# Tuning an antibody against a DUF2513 protein

The target is a DUF2513 domain-containing protein from Pseudoramibacter, and the sequence used may be just one domain of it. The binder is an antibody Fv.

Target: MKLNNDCVRDILLCIEGLSFGQTLEIPDLLNAYPQYSEDELTYTCLKLSEANLIECQIYTYINMSVPGISRIMDLTSEGHQFINKIRDKTVWAKIKSKLPEAVINSIPALIQAINSLAMK

Starting design: VH: EVQLVESGGGLVQPGGSLRLSCAASGFISFLSQMNWVRQAPGKGLEWVSYITAVDGDTYYADSVKGRFTISRDNAKNSLYLQMNSLRAEDTAVYYCARAVYHDVRGGRYPVMEYWGQGTLVTVSS VL: DIVMTQSPLSLPVTPGEPASISCRSSQSLLDSNGVNLLDWYLQKPGQSPQLLIYLASYRLSGVPDRFSGSGSGTDFTLKISRVEAEDVGVYYCMQDYGLPTFGQGTRLEIK

Predicted complex (target, then binder):
Amino acid sequence: MKLNNDCVRDILLCIEGLSFGQTLEIPDLLNAYPQYSEDELTYTCLKLSEANLIECQIYTYINMSVPGISRIMDLTSEGHQFINKIRDKTVWAKIKSKLPEAVINSIPALIQAINSLAMK
Amino acid sequence: EVQLVESGGGLVQPGGSLRLSCAASGFISFLSQMNWVRQAPGKGLEWVSYITAVDGDTYYADSVKGRFTISRDNAKNSLYLQMNSLRAEDTAVYYCARAVYHDVRGGRYPVMEYWGQGTLVTVSS
Amino acid sequence: DIVMTQSPLSLPVTPGEPASISCRSSQSLLDSNGVNLLDWYLQKPGQSPQLLIYLASYRLSGVPDRFSGSGSGTDFTLKISRVEAEDVGVYYCMQDYGLPTFGQGTRLEIK
């Protein structure tokens, strides 16, 4: 499944807006962003967690081919630093126009590309 | 179960101020577009304001622009309407409404599916 | 602002008979995706408004199938195939192409 950069930003903004101690489940994200499938939301959350931008409670049963998400908890410190660079809609539109569209298919690569652009 | 409960209505003199509250339960209100809609006694519905999900952009009807401010408190799961410089024509029942997004033909459309019971605001000398 | 005009403003109906309510907008409500941004509400006596039809023709889950919406662009119709006593109230159309505006309402009465 390809990484959708708008889905990445949307999930990070949702988590940032939560009150301390509030958590999300995948159905909460589906209600807010019905344009994304359950698979796309789950995939994006897993990739954000692997990149240490968010904290998730992940579960695996013996017969599962991919992990499930029970809860989406909070942004990490790295997540906060990342969202600060892309929060503003105008800034995000400029960043997207400058990203190599064929290249960004991983969160670490996206982070590096955004950090390079943020150097002005 | 989705519930919306408005409060803070009452009698106020012209030029006065009042703050309405809408307590939400059964959903995270920050993740929905939230609306205020009013109905003057014996009259039709008039949309007043909404605040967008997540980004929190605010929009107002021309009749209230500059006098009313919509806001929310995510910790309390609550929506507010600060009403200043009140006029007799602001007399109405004020409803809080939650919009649910629908994905249709690749577009994302908010639709006011859930409504509170309303709170009465009376502006009279 | 987009002006929404409903007709009739008062609609007396014999129970079991069909009813039809017209809603006209001052400009097209059809967006670039081919979706009509028009919703229908019912306000029963003493109650809050309730959504019936969204985006011109989609019936909300739990709304009886005797309710249907049709139309496109500037002209929209809500139909009730067989009016029941519980359908009494005021029906509003609302556009969301621009900032939301409601029609004046159509009062449906039994008689």

The site combines helical residues, including L13, C14, G17, D28, A32 and K89, with loop residues such as S19, Y33, P34 and Q35. Binder residues carry H: or L: for the heavy or light chain, numbered sequentially along each, while target residues have no prefix.

At the start, heavy-chain CDR-H1 lies against C14, G17 and D28, CDR-H2 meets L13 and K89, and CDR-H3 covers A32 to Q35. Each step modifies the running best, initially the starting design. Every structure and effect reported here comes from computer prediction, not measurement.

## Step 1: Position H:101

Swapping Y to I at position H:101 is predicted to diminish binding sharply. The tyrosine in CDR-H3 rests on A32 and P34, whereas the variant has no reliable placement on the target. A branched side chain may fit this surface less well than a ring. The starting design stays.

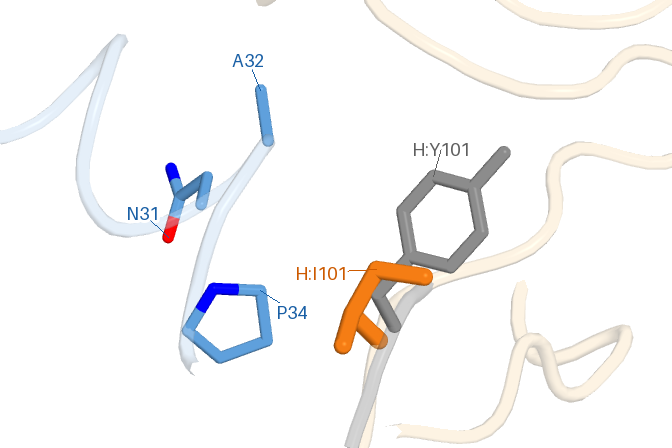
Y to I at H:101, overlaid on the earlier pose near N31, A32 and P34, with the old side chain gray, the new one orange and target residues blue. In every panel, a dashed line is a polar contact in that particular model; the description keeps to bonds found in a majority of the models.

## Step 2: Positions H:30, H:31, H:54 and H:108

Together, F to L at H:30, L to I at H:31, V to L at H:54 and R to N at H:108 rank far worse. The first three original residues cover L13, C14, G17 and D28, and H:R108 hydrogen-bonds to the A32 backbone. No trustworthy complex emerges. Hydrophobicity alone may not suffice if shape changes, but no single swap can be blamed, and all are dropped.

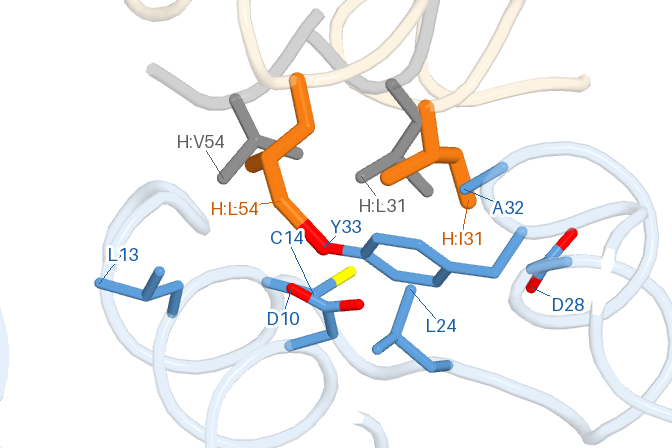
L to I at H:31 and V to L at H:54, near L13, C14 and D28.

## Step 3: Position H:29

Changing S to L at position H:29 brings a large predicted loss. This CDR-H1 serine has no consistent target contact, so contacts do not explain why the variant's pose becomes uncertain. Leucine might disturb the loop that presents H:F30 and H:L31. Serine stays.

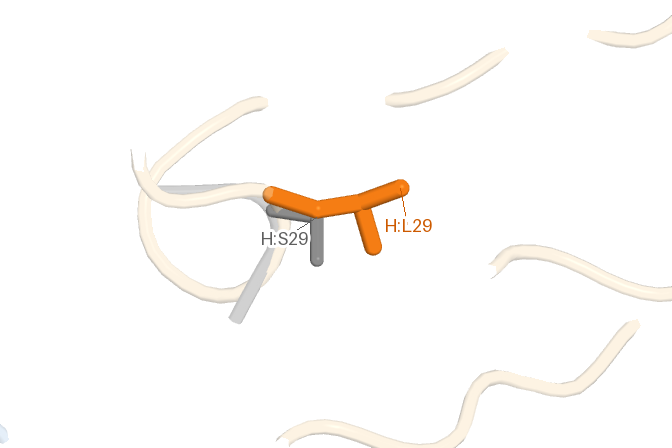
S to L at H:29, with no target residue close enough to draw.

## Step 4: Position H:30

With F to P at position H:30, the modelled interaction gets much weaker. Phenylalanine lies against C14 and G17, where glycine's lack of a side chain lets a ring approach the helix closely. Proline offers less surface and constrains the backbone, either of which could explain why no convincing pose remains. The swap is discarded.

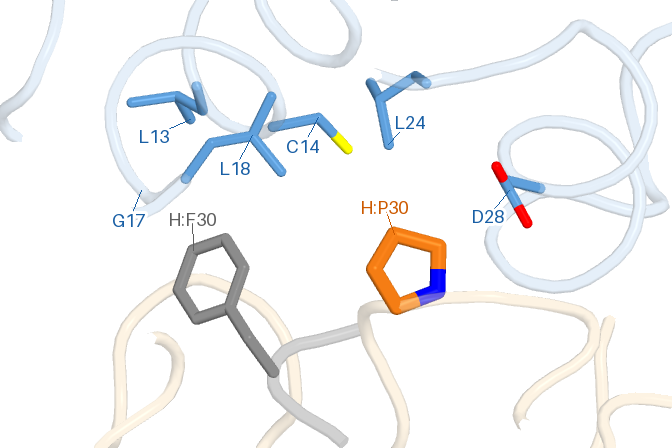
F to P at H:30, overlaid on the earlier pose beside C14, G17 and L18.

## Step 5: Positions H:31, H:57, H:98 and H:101

Combining L to Y at H:31, D to S at H:57, R to Q at H:98 and Y to W at H:101 is predicted to be highly damaging. The set enlarges two packing residues, removes a salt bridge to K89 and replaces an arginine that only grazes N31. With no dependable pose, crowding and lost charge pairing both remain possible causes. The starting design stands.

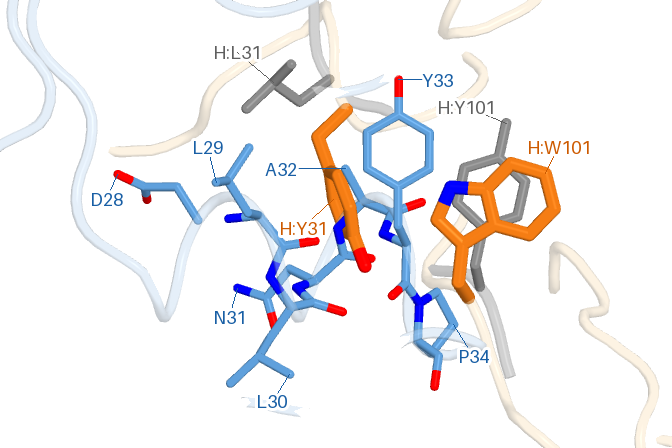
L to Y at H:31 and Y to W at H:101, overlaid on the earlier pose near D28, A32 and P34.

## Step 6: Positions H:55, H:57, H:101 and L:60

The combination of D to E at H:55, D to E at H:57, Y to P at H:101 and L to F at L:60 is predicted to boost binding greatly, and becomes the running best.

Where H:D55 paired only with K89, H:E55 forms salt bridges with both R9 and K89 and also packs against L13. Glutamate's extra methylene plausibly supplies both reach and nonpolar surface. H:E57 keeps a bridge to K89, H:P101 takes over the contacts with A32 and P34, and H:F30 now also meets L18. Position L:60, in CDR-L2, has no steady contact before or after. The credit belongs to the four as a set.

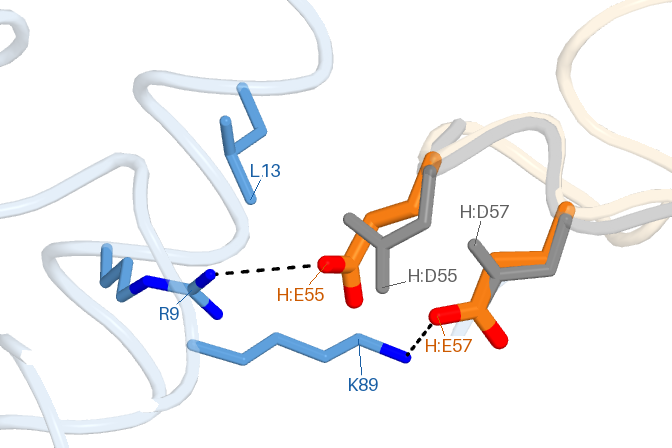
D to E at H:55 and H:57, with R9, L13 and K89.

## Step 7: Positions H:31, H:54, H:102 and H:108

A large predicted loss follows L to R at H:31, V to I at H:54, H to I at H:102 and R to M at H:108. Beforehand, H:L31 and H:V54 both touch C14, H:H102 brushes P34, and H:R108 bonds to the A32 backbone. The variant cannot be placed with confidence. Charge and added bulk near C14 may be unwelcome, though neither is tested alone. None is kept.

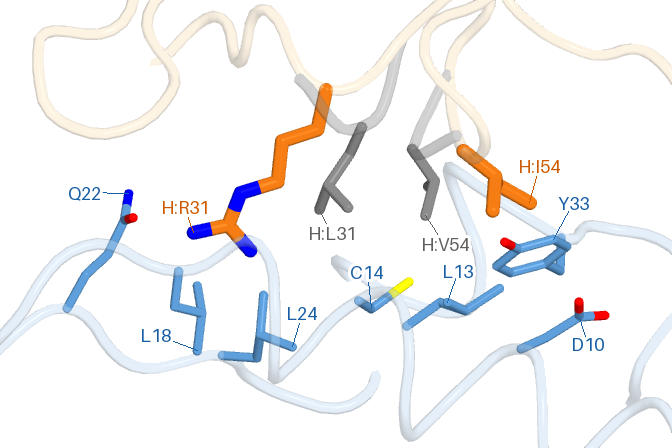
L to R at H:31 and V to I at H:54, overlaid on the earlier pose around L13 and C14.

## Step 8: Positions H:30, H:32, H:55 and H:101

The design with F to Y at H:30, S to R at H:32, E to R at H:55 and P to V at H:101 ranks worse, and is set aside.

Its pose shifts and new polar contacts appear. H:Y30 hydrogen-bonds to the C14 backbone, H:R32 pairs with D28, and H:V101 moves to N31. H:R55 pairs with D10 in place of the bridges to R9 and K89. Meanwhile, H:L31 loses C14 and H:V54 loses L13. The new bonds apparently fail to repay the lost packing and charge pairs.

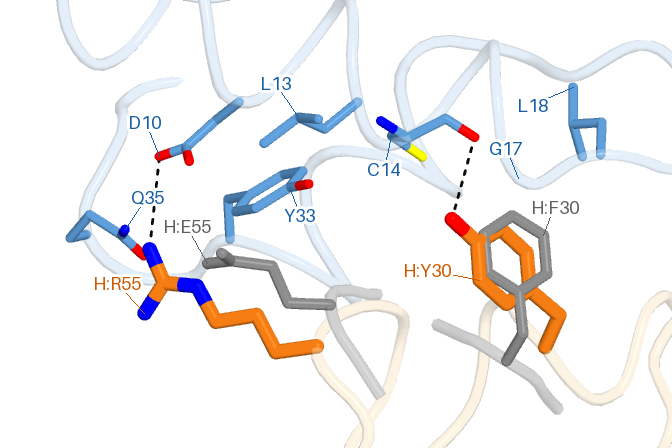
F to Y at H:30 and E to R at H:55, near D10, L13, C14 and G17.

## Step 9: Position H:55

On its own, E to W at position H:55 is predicted to be severely damaging. Glutamate links R9 and K89, while tryptophan is bulky and cannot form either salt bridge. No credible pose is found, which suggests that this spot suits a slender acid. Glutamate stays.

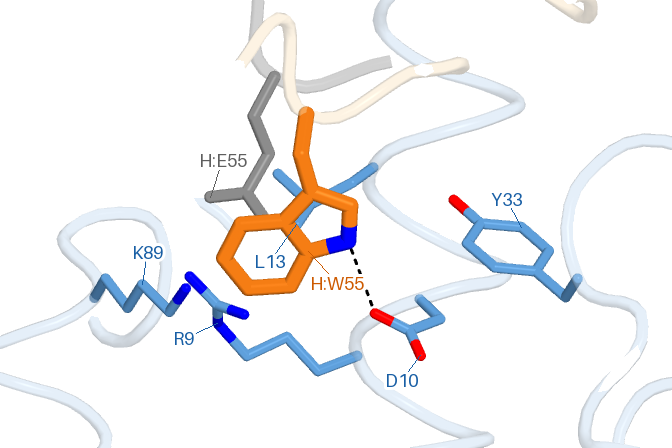
E to W at H:55, with R9, L13 and K89.

## Step 10: Positions H:55, H:57, H:102 and H:106

The modelled interaction gets far weaker with E to D at H:55, E to N at H:57, H to Y at H:102 and G to D at H:106. One acid facing K89 is shortened and the other neutralized, while the two CDR-H3 positions had little or no target contact. Poorer charge pairing could explain the unresolved pose, but so could an altered loop. The running best is unchanged.

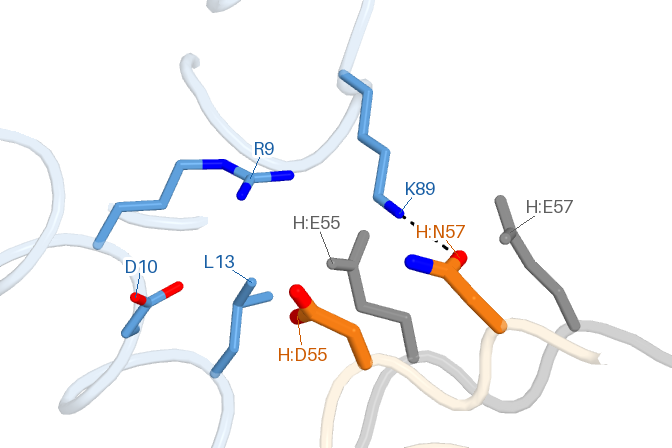
E to D at H:55 and E to N at H:57, near R9, L13 and K89.

## Step 11: Position H:103

Swapping D to F at position H:103 yields a predicted gain. Both side chains pack against P34 and Q35, so the partners stay the same. The likely difference is chemistry: aspartate has no salt bridge here to offset its burial, while an aromatic ring sits well against proline. H:F103 joins the running best.

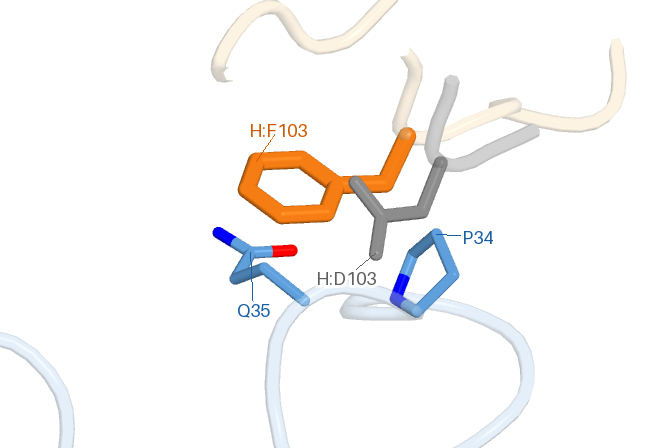
D to F at H:103, beside P34 and Q35.

## Step 12: Positions H:30, H:54, H:55 and H:103

Making F to R at H:30, V to A at H:54, E to D at H:55 and F to M at H:103 is predicted to diminish binding heavily. This removes the rings at C14 and P34, trims the side chain on L13, and shortens the acid between R9 and K89. Any of these could contribute to the lack of a reliable pose. All four are dropped.

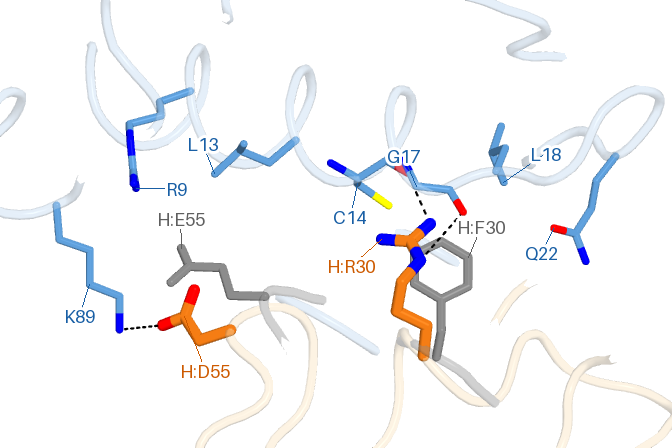
F to R at H:30 and E to D at H:55, near R9, C14, G17 and K89.

## Step 13: Positions H:30, H:57, H:101 and H:103

A variant carrying F to H at H:30, E to W at H:57, P to I at H:101 and F to L at H:103 ranks much worse and is not kept. H:E57 only just reaches K89 in the running best, but the other three cover C14, G17, L18 and the P34 region. The new arrangement is uncertain. Isoleucine at H:101 also fared badly in step 1, making it one suspect among several.

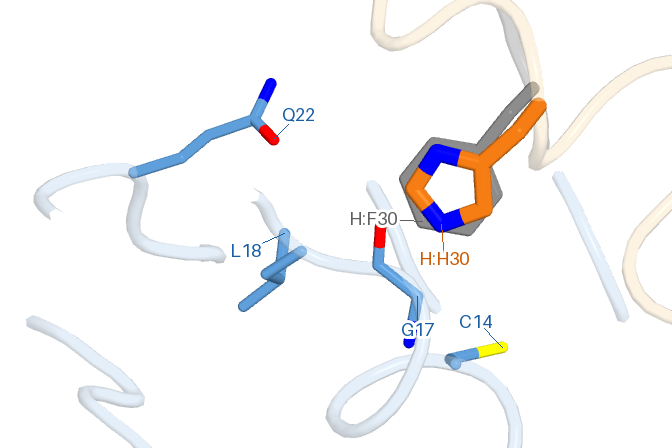
F to H at H:30, with C14, G17, L18 and Q22.

## Step 14: Position H:108

Changing R to V at position H:108 is predicted to be advantageous. Arginine's hydrogen bond to the A32 backbone goes, and valine packs against Q35 instead. A compact side chain may cost less to hold in place than a long, charged one making a single bond. H:V108 is carried forward.

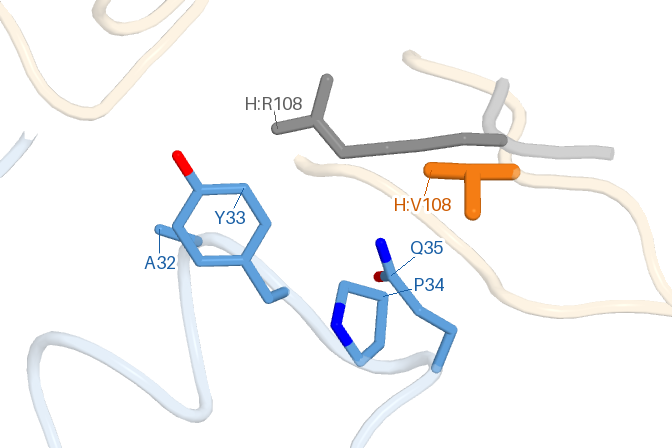
R to V at H:108, beside A32, Y33, P34 and Q35.

## Step 15: Position H:28

The swap of I to L at position H:28 is predicted to be tolerated, ranking about the same. Isoleucine skims Q22, T23, L24 and D28; leucine skims the first three and L18. Such light contact probably does little to distinguish the isomers. Isoleucine stays.

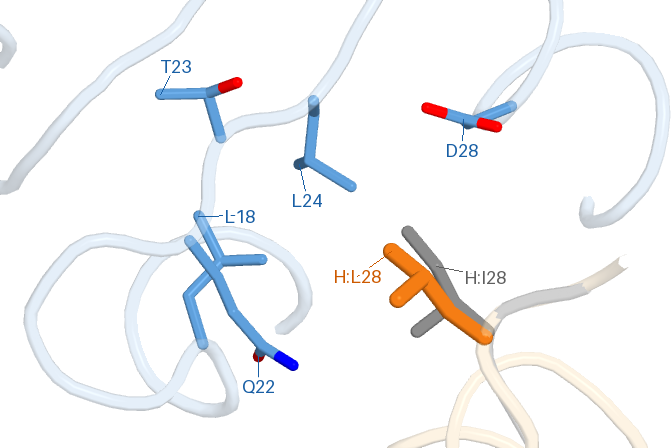
I to L at H:28, near L18, Q22, T23, L24 and D28.

## The resulting design

The overall best comes from step 14 and carries H:E55, H:E57, H:P101, H:F103, H:V108 and L:F60. It ranks far better than the start, with a confidently predicted interface.

Sequence: VH: EVQLVESGGGLVQPGGSLRLSCAASGFISFLSQMNWVRQAPGKGLEWVSYITAVEGETYYADSVKGRFTISRDNAKNSLYLQMNSLRAEDTAVYYCARAVPHFVRGGVYPVMEYWGQGTLVTVSS VL: DIVMTQSPLSLPVTPGEPASISCRSSQSLLDSNGVNLLDWYLQKPGQSPQLLIYLASYRFSGVPDRFSGSGSGTDFTLKISRVEAEDVGVYYCMQDYGLPTFGQGTRLEIK

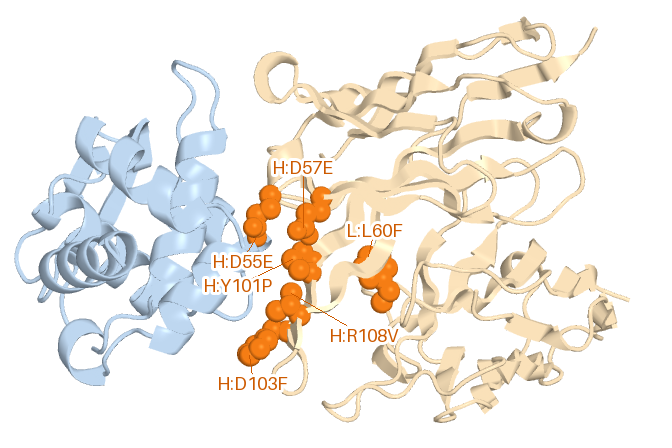
The whole complex, with the target pale blue, the binder pale orange and side chains that differ from the start as orange spheres.

## What this target wants

The predictions favor a heavy-chain interface built on three patches. The first is hydrophobic: the ring of H:F30 covers C14, G17 and L18, flanked by H:L31 and H:V54 on C14 and L13. Framework residues H:N74 and H:A75 add hydrogen bonds at G17 and S19.

The second is charged. R9 and K89 appear to suit a long acid at H:55, supported by glutamate at H:57 facing K89.

The third, from A32 to Q35, favors nonpolar packing: phenylalanine at H:103 and valine at H:108, each supported by a single swap, plus proline at H:101, which arrived in a group.

The predictions argue against leucine at H:29, proline at H:30, tryptophan at H:55 and isoleucine at H:101. More tentatively, they discourage giving up established packing for extra polar bonds.